Mutating a minibinder against a Streptomyces NTF2 family protein

How does a small helical protein grip a surface where many residues have no side chain? The target, a nuclear transport factor 2 family protein from an unclassified Streptomyces, offers a site where glycines lie among aromatic rings, methionines and prolines. A partner has to cover nonpolar surface while accommodating polar backbone.

Target sequence: MVALWEQHTANGFVVKDADLAAATMVEGASVMHLPTMSGGFGKNYLRGYYRGVFTPGIPRNTTAETVDRSVGSDSLIEEIIMRMPHDQEIPFLLPGPAATGRTVEVPLVVVVKFRDGLMASERLYRDQAAVLAQIGLITAEDLPMAEFTEAARFLRDEVMS

Starting binder, 63 residues: VMDLDKLSGSDRRRAERSIKAHLRKIKRLAKKGLSPDLVEFEYENLVENFGEETIKRLLGTVD

Modelled complex:
Amino acid sequence: MVALWEQHTANGFVVKDADLAAATMVEGASVMHLPTMSGGFGKNYLRGYYRGVFTPGIPRNTTAETVDRSVGSDSLIEEIIMRMPHDQEIPFLLPGPAATGRTVEVPLVVVVKFRDGLMASERLYRDQAAVLAQIGLITAEDLPMAEFTEAARFLRDEVMS
Amino acid sequence: VMDLDKLSGSDRRRAERSIKAHLRKIKRLAKKGLSPDLVEFEYENLVENFGEETIKRLLGTVD
């Protein structure tokens, strides 16, 4: 499971090869970025999604930092801090807004289910309010939310240490 | 082309929910004049994988 998950993320994120990313999935696989409803259903649909939406949408110099990982018998949960320069449209994160030149740092949780030794589903939950605040679409001071730097500091100091 | 009528009941429901969610997103972006290339690509990917008749029918069911 962990090796397959790491292969899937390397193929989509580092290698940026949609065919290799889809090869880790079952035929009826699903991927959904819940805050933006980006993703899709079906291995062939997801191949197109990775090729045309996800891979081109990853900004240069994007980094991912694993906070923690929990592994079940047929599932995996990973906590991640993503850091992305908003120097292009990022369709899975911010469909619509043009580049702002700001850098976004966002905590997210991915829930992965496996079937028949392949990935069956992937759901991504993330702090979308923190994304919107960091690019200036909302003002965190006016809302019942923390500044993102407090959350990232907590995760780095209290969970990752 | 994946025929929704040939999927298991649970897979059919998952596919239809996913398709409808994407169609709502596409309509919202198109209405605002945002991301025209993304809108076109996602619509064409839906049509290629599920068939134009199915996608037009489901599009008629979303706000």

All structures here are computer models, and the effects on binding are predicted from them rather than measured. Each design adds one mutation to the incumbent, the best binder so far.

1. What is the binding outcome of A21G? Result: Predicted binding is impaired, and the starting design remains the incumbent. In the binder's first helix, A21 rests against target M37, whereas glycine finds no lasting contact. Losing the methyl group probably costs both packing and helix stability.

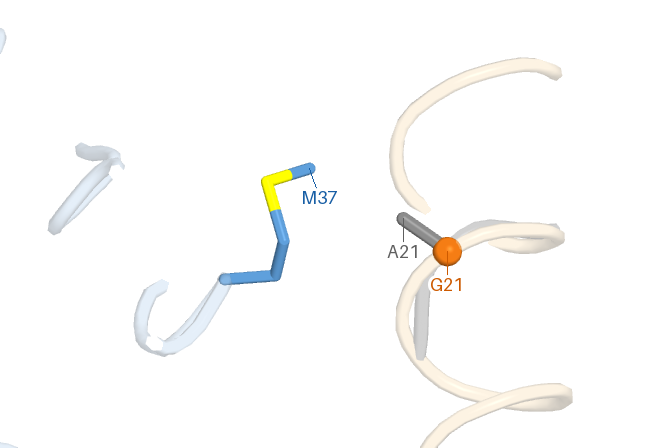
A21G is shown near target M37, with the old side chain in gray, the new in orange and the target in blue. Here and below, any dashes link polar atoms that lie close in one sampled model; the text follows the consensus of the predictions, so the two can differ.

2. How does L46V change engagement with the target? Result: It weakens predicted engagement and is dropped. Either residue at this second-helix position touches target Y45, while contacts elsewhere are both gained and lost. Valine, shorter and branched near the backbone, may fill the space less well.

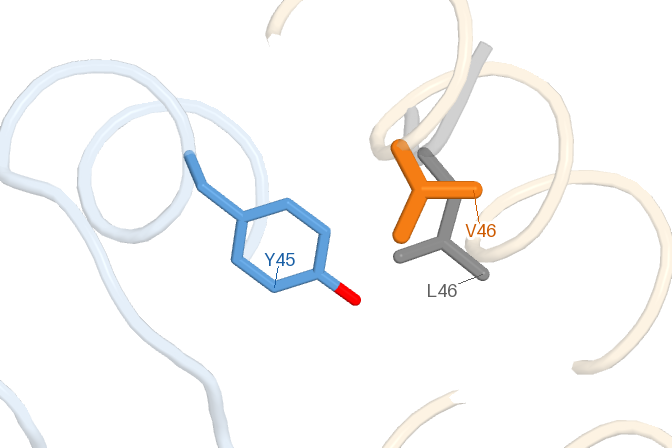
L46V is shown beside target Y45.

3. Does the binder attach better after N49M? Result: No, it is predicted to attach far less well, so asparagine stays. From the second helix, N49 lies against target Y45 and hydrogen-bonds to its backbone. Methionine's side chain cannot replace that bond, a plausible cause, although the mutant cannot be placed reliably on the target.

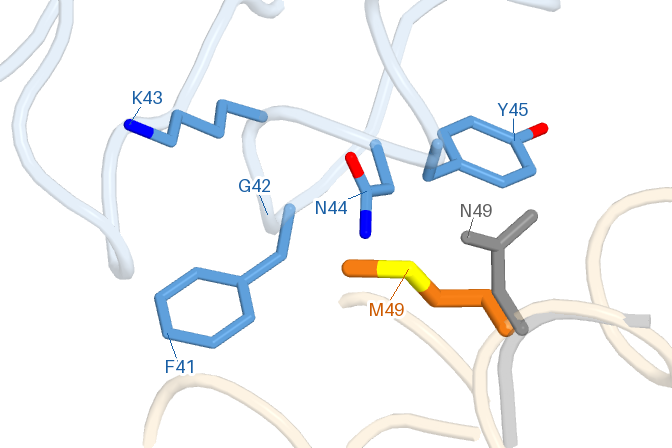
N49M is shown with target F41, N44, Y45 and their neighbours.

4. Would ordering L7K give me a better binder? Result: No, a much worse one is predicted, and the incumbent stands. Binder L7 sits in a loop and only grazes target F41, and the lysine version has no dependable bound model. So slight a contact does not explain the loss.

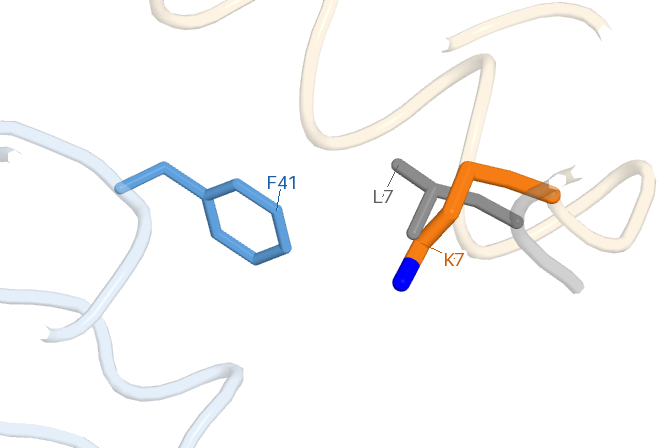
L7K is shown near target F41.

5. Could A15L give a tighter hold? Result: No, the computed hold is looser, and alanine is kept. A15, in the binder's first helix, sits against the ring of target F41. With leucine the binding arrangement becomes uncertain, perhaps because there is little room for a larger group.

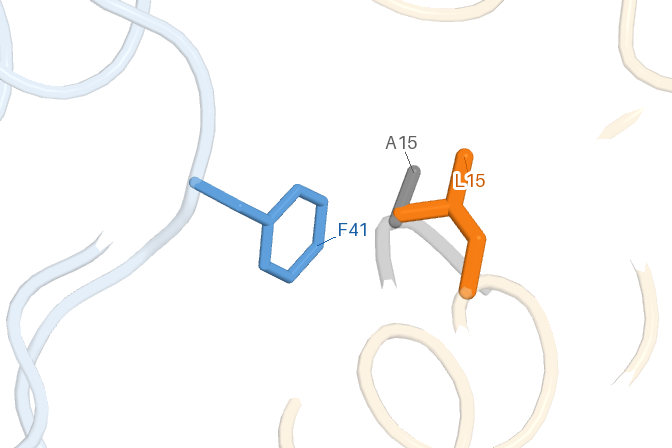
A15L is shown beside target F41.

6. Should I expect N45D to boost binding? Result: No, expect a steep decline, so the mutation is discarded. Binder N45, in the second helix, touches target Y45 and G48 and hydrogen-bonds to the Y45 backbone. Aspartate yields no trustworthy complex. It has a similar shape, so its added charge or its inability to donate a hydrogen bond may be responsible.

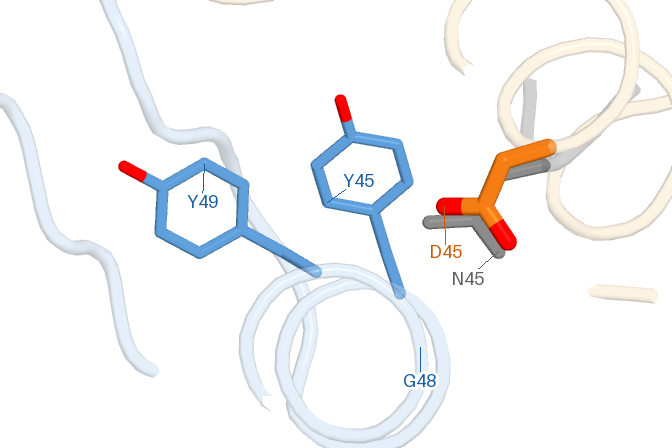
N45D is shown with target Y45, G48 and Y49.

7. What does L46Y do to binding? Result: Predicted binding improves, and this design becomes the incumbent. Tyrosine keeps leucine's contact with target Y45 and adds a hydrogen bond to the backbone of target F41. Binder S18 and I19 now pack against that phenylalanine in place of M2, D11 and R14. The ring, the bond or the shifted packing could each contribute.

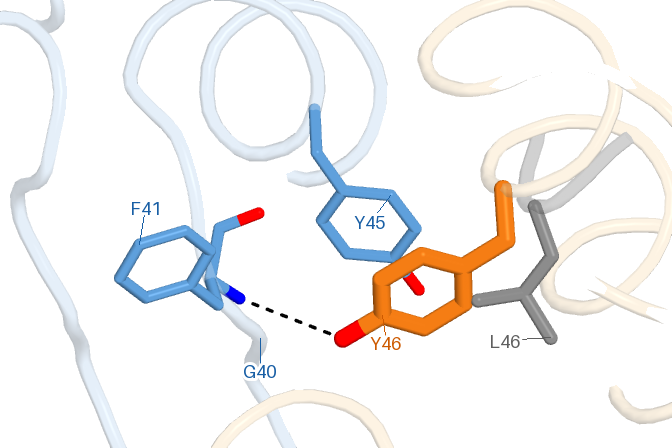
L46Y is shown with target G40, F41 and Y45.

8. How does H22S affect engagement? Result: It strengthens modelled engagement and is carried forward with L46Y. The first-helix histidine touches target M32, G40 and Y45 and hydrogen-bonds to the backbone of M37 and G39, while serine hardly reaches the surface. Elsewhere, binder K25 loses a backbone bond, but L29 meets target P95, and binder S35 and E42 bond to target E89 and Y45 respectively. A smaller residue may let the whole binder settle more favorably.

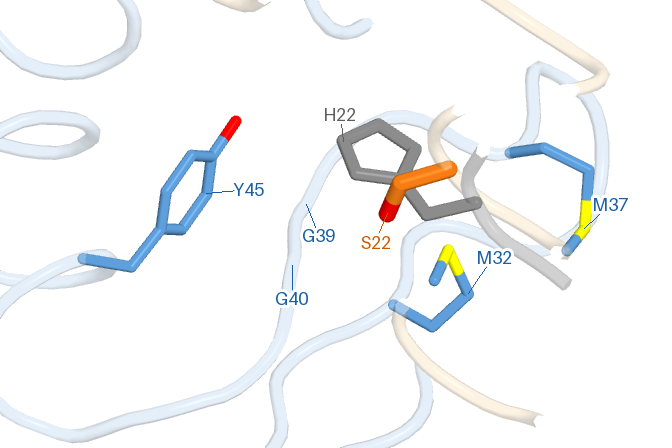
H22S is shown among target M32, M37, G39, G40 and Y45.

9. After S22E, does the binder attach better than before? Result: No, predicted attachment is far poorer, and serine stays. Unlike serine, glutamate presses against target S38 and G39 and bonds to their backbone, but binder S18 and I19 lose target F41. The new bonds probably cannot repay the cost of fitting a longer, charged group here.

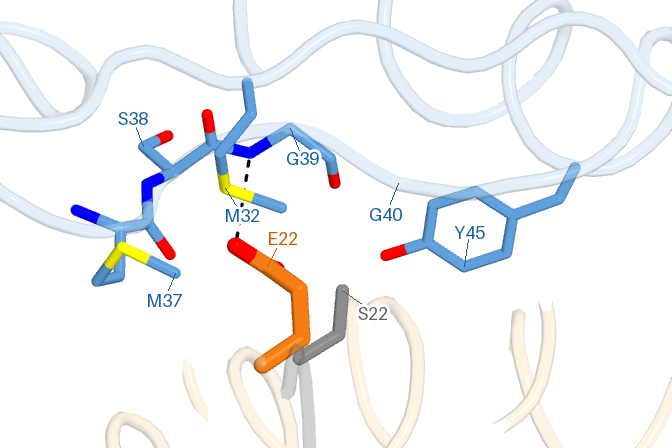
S22E is shown with target residues including M37, S38, G39 and G40.

10. Would Y46F be a better binder to order? Result: No, it is predicted to be about equivalent, so the incumbent keeps tyrosine. Phenylalanine still meets target Y45 but lacks the bond to target F41, and binder E42 loses its bond to target Y45. This suggests that the ring matters more than the hydroxyl.

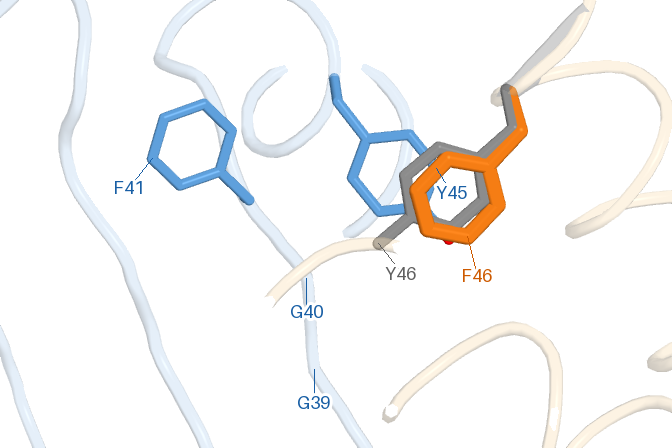
Y46F is shown with target G39, G40, F41 and Y45.

11. Could F41N, in the binder's second helix, tighten its hold? Result: No, the modelled hold is much looser, and the mutation is dropped. The binder's own F41 covers target G48, G52 and V53, whereas asparagine merely brushes G52. Glycines leave a flat patch on a helix, which a broad ring probably covers better than a small polar amide.

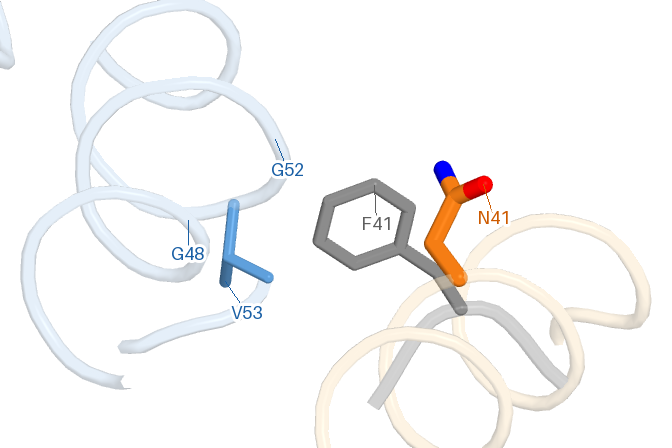
Binder F41N is shown opposite target G48, G52 and V53.

12. Is I19V likely to boost binding? Result: No, expect a decline, so isoleucine remains. Both residues reach target F41 from the first helix, and the unchanged contacts offer no explanation. Valine, one carbon smaller, may fit less snugly.

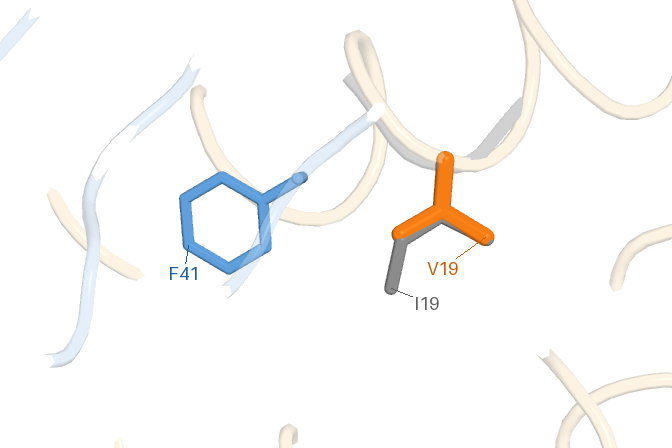
I19V is shown beside target F41.

13. How does binding fare with L59Y? Result: Predicted binding is essentially unchanged, and the incumbent stands. Neither residue at this third-helix position makes lasting contact with the target, which fits the neutral outcome.

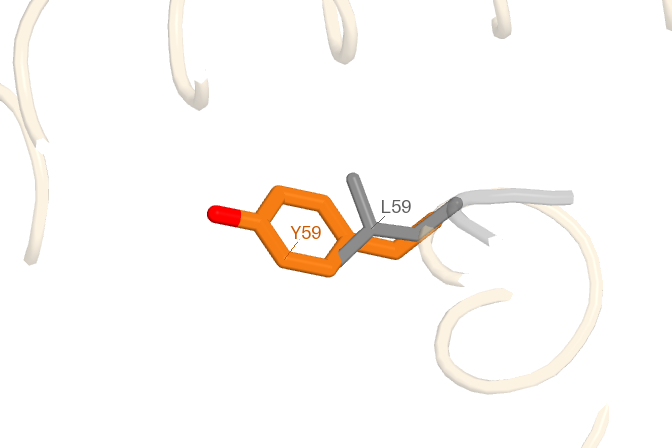
L59Y is shown with no target residue close enough to draw.

14. How would F41L alter the binder's engagement? Result: It weakens computed engagement, so phenylalanine stays. Leucine retains target G52 but gives up G48 and V53. The penalty is milder than with asparagine, suggesting that nonpolar character helps and the ring's breadth helps further.

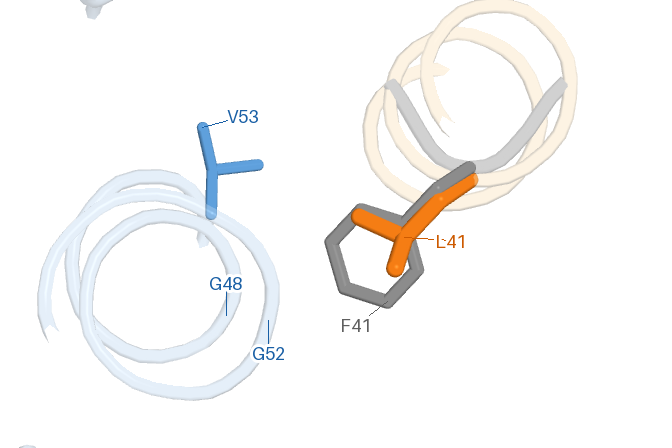
Binder F41L is shown opposite target G48, G52 and V53.

15. Does E42Q make the binder attach better? Result: No, it is expected to attach much less well, and glutamate is retained. This second-helix residue trades a hydrogen bond with target Y45 for contact with target V53, which binder L38 loses. The same bond disappears without penalty in Y46F, so the lost charge or altered packing may matter more.

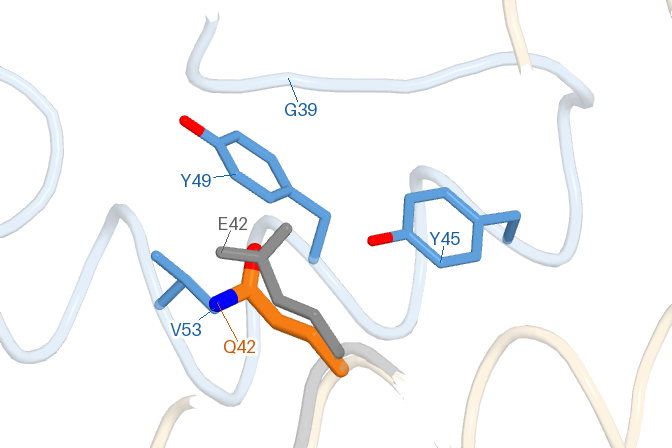
E42Q is shown with target G39, Y45, Y49 and V53.

16. Should I expect a boost from S18I? Result: Yes, a boost is predicted, and this design becomes the incumbent. In the first helix, isoleucine keeps serine's contact with target F41 and also reaches target S30. Binder R14 gains hydrogen bonds to target S30 and the G28 backbone, and binder S22 gains one to the backbone of target G39. The larger nonpolar group plausibly seats the helix better against the target's strands.

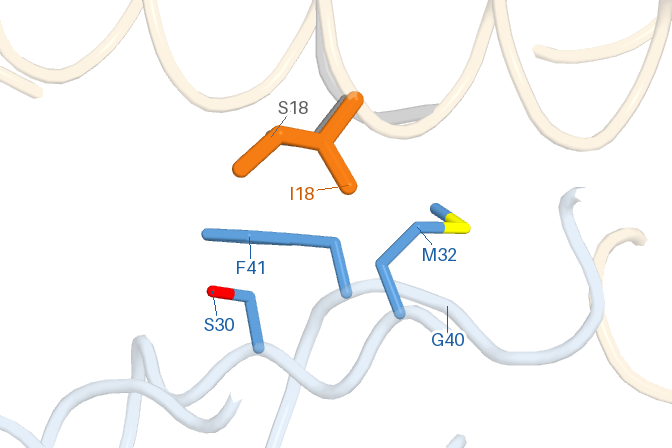
S18I is shown with target S30, M32, G40 and F41.

The best design overall combines S18I, H22S and L46Y. It is predicted to bind far better than the starting design, and its interface is modelled with confidence.

Final sequence: VMDLDKLSGSDRRRAERIIKASLRKIKRLAKKGLSPDLVEFEYENYVENFGEETIKRLLGTVD

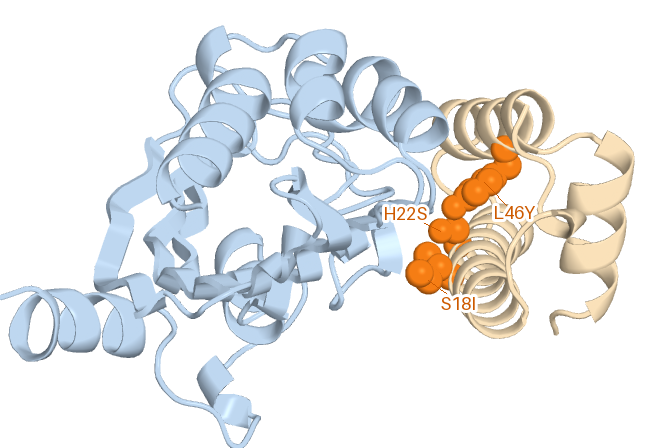
The final complex is shown with the target in pale blue, the binder in pale orange and the mutated side chains as orange spheres.

What does this target want from a binder? Along the first helix, the predictions favor nonpolar side chains around target F41: a small alanine at binder position 15 and isoleucines at 18 and 19. They also favor alanine at 21, against target M37, and a small serine at 22, even though larger residues there make more direct contact.

Along the second helix, they favor phenylalanine at 41 over the target's glycine patch and an aromatic ring at 46 against target Y45. Binder E42, N45 and N49 also gather around that tyrosine and are best kept.

The models argue against adding bulk at binder position 15, shrinking 19, 21, 41 or 46, placing acidic residues at 22 or 45, and putting lysine at 7. An extra hydrogen bond is no guarantee of better predicted binding, so weigh each one against what changes across the rest of the interface.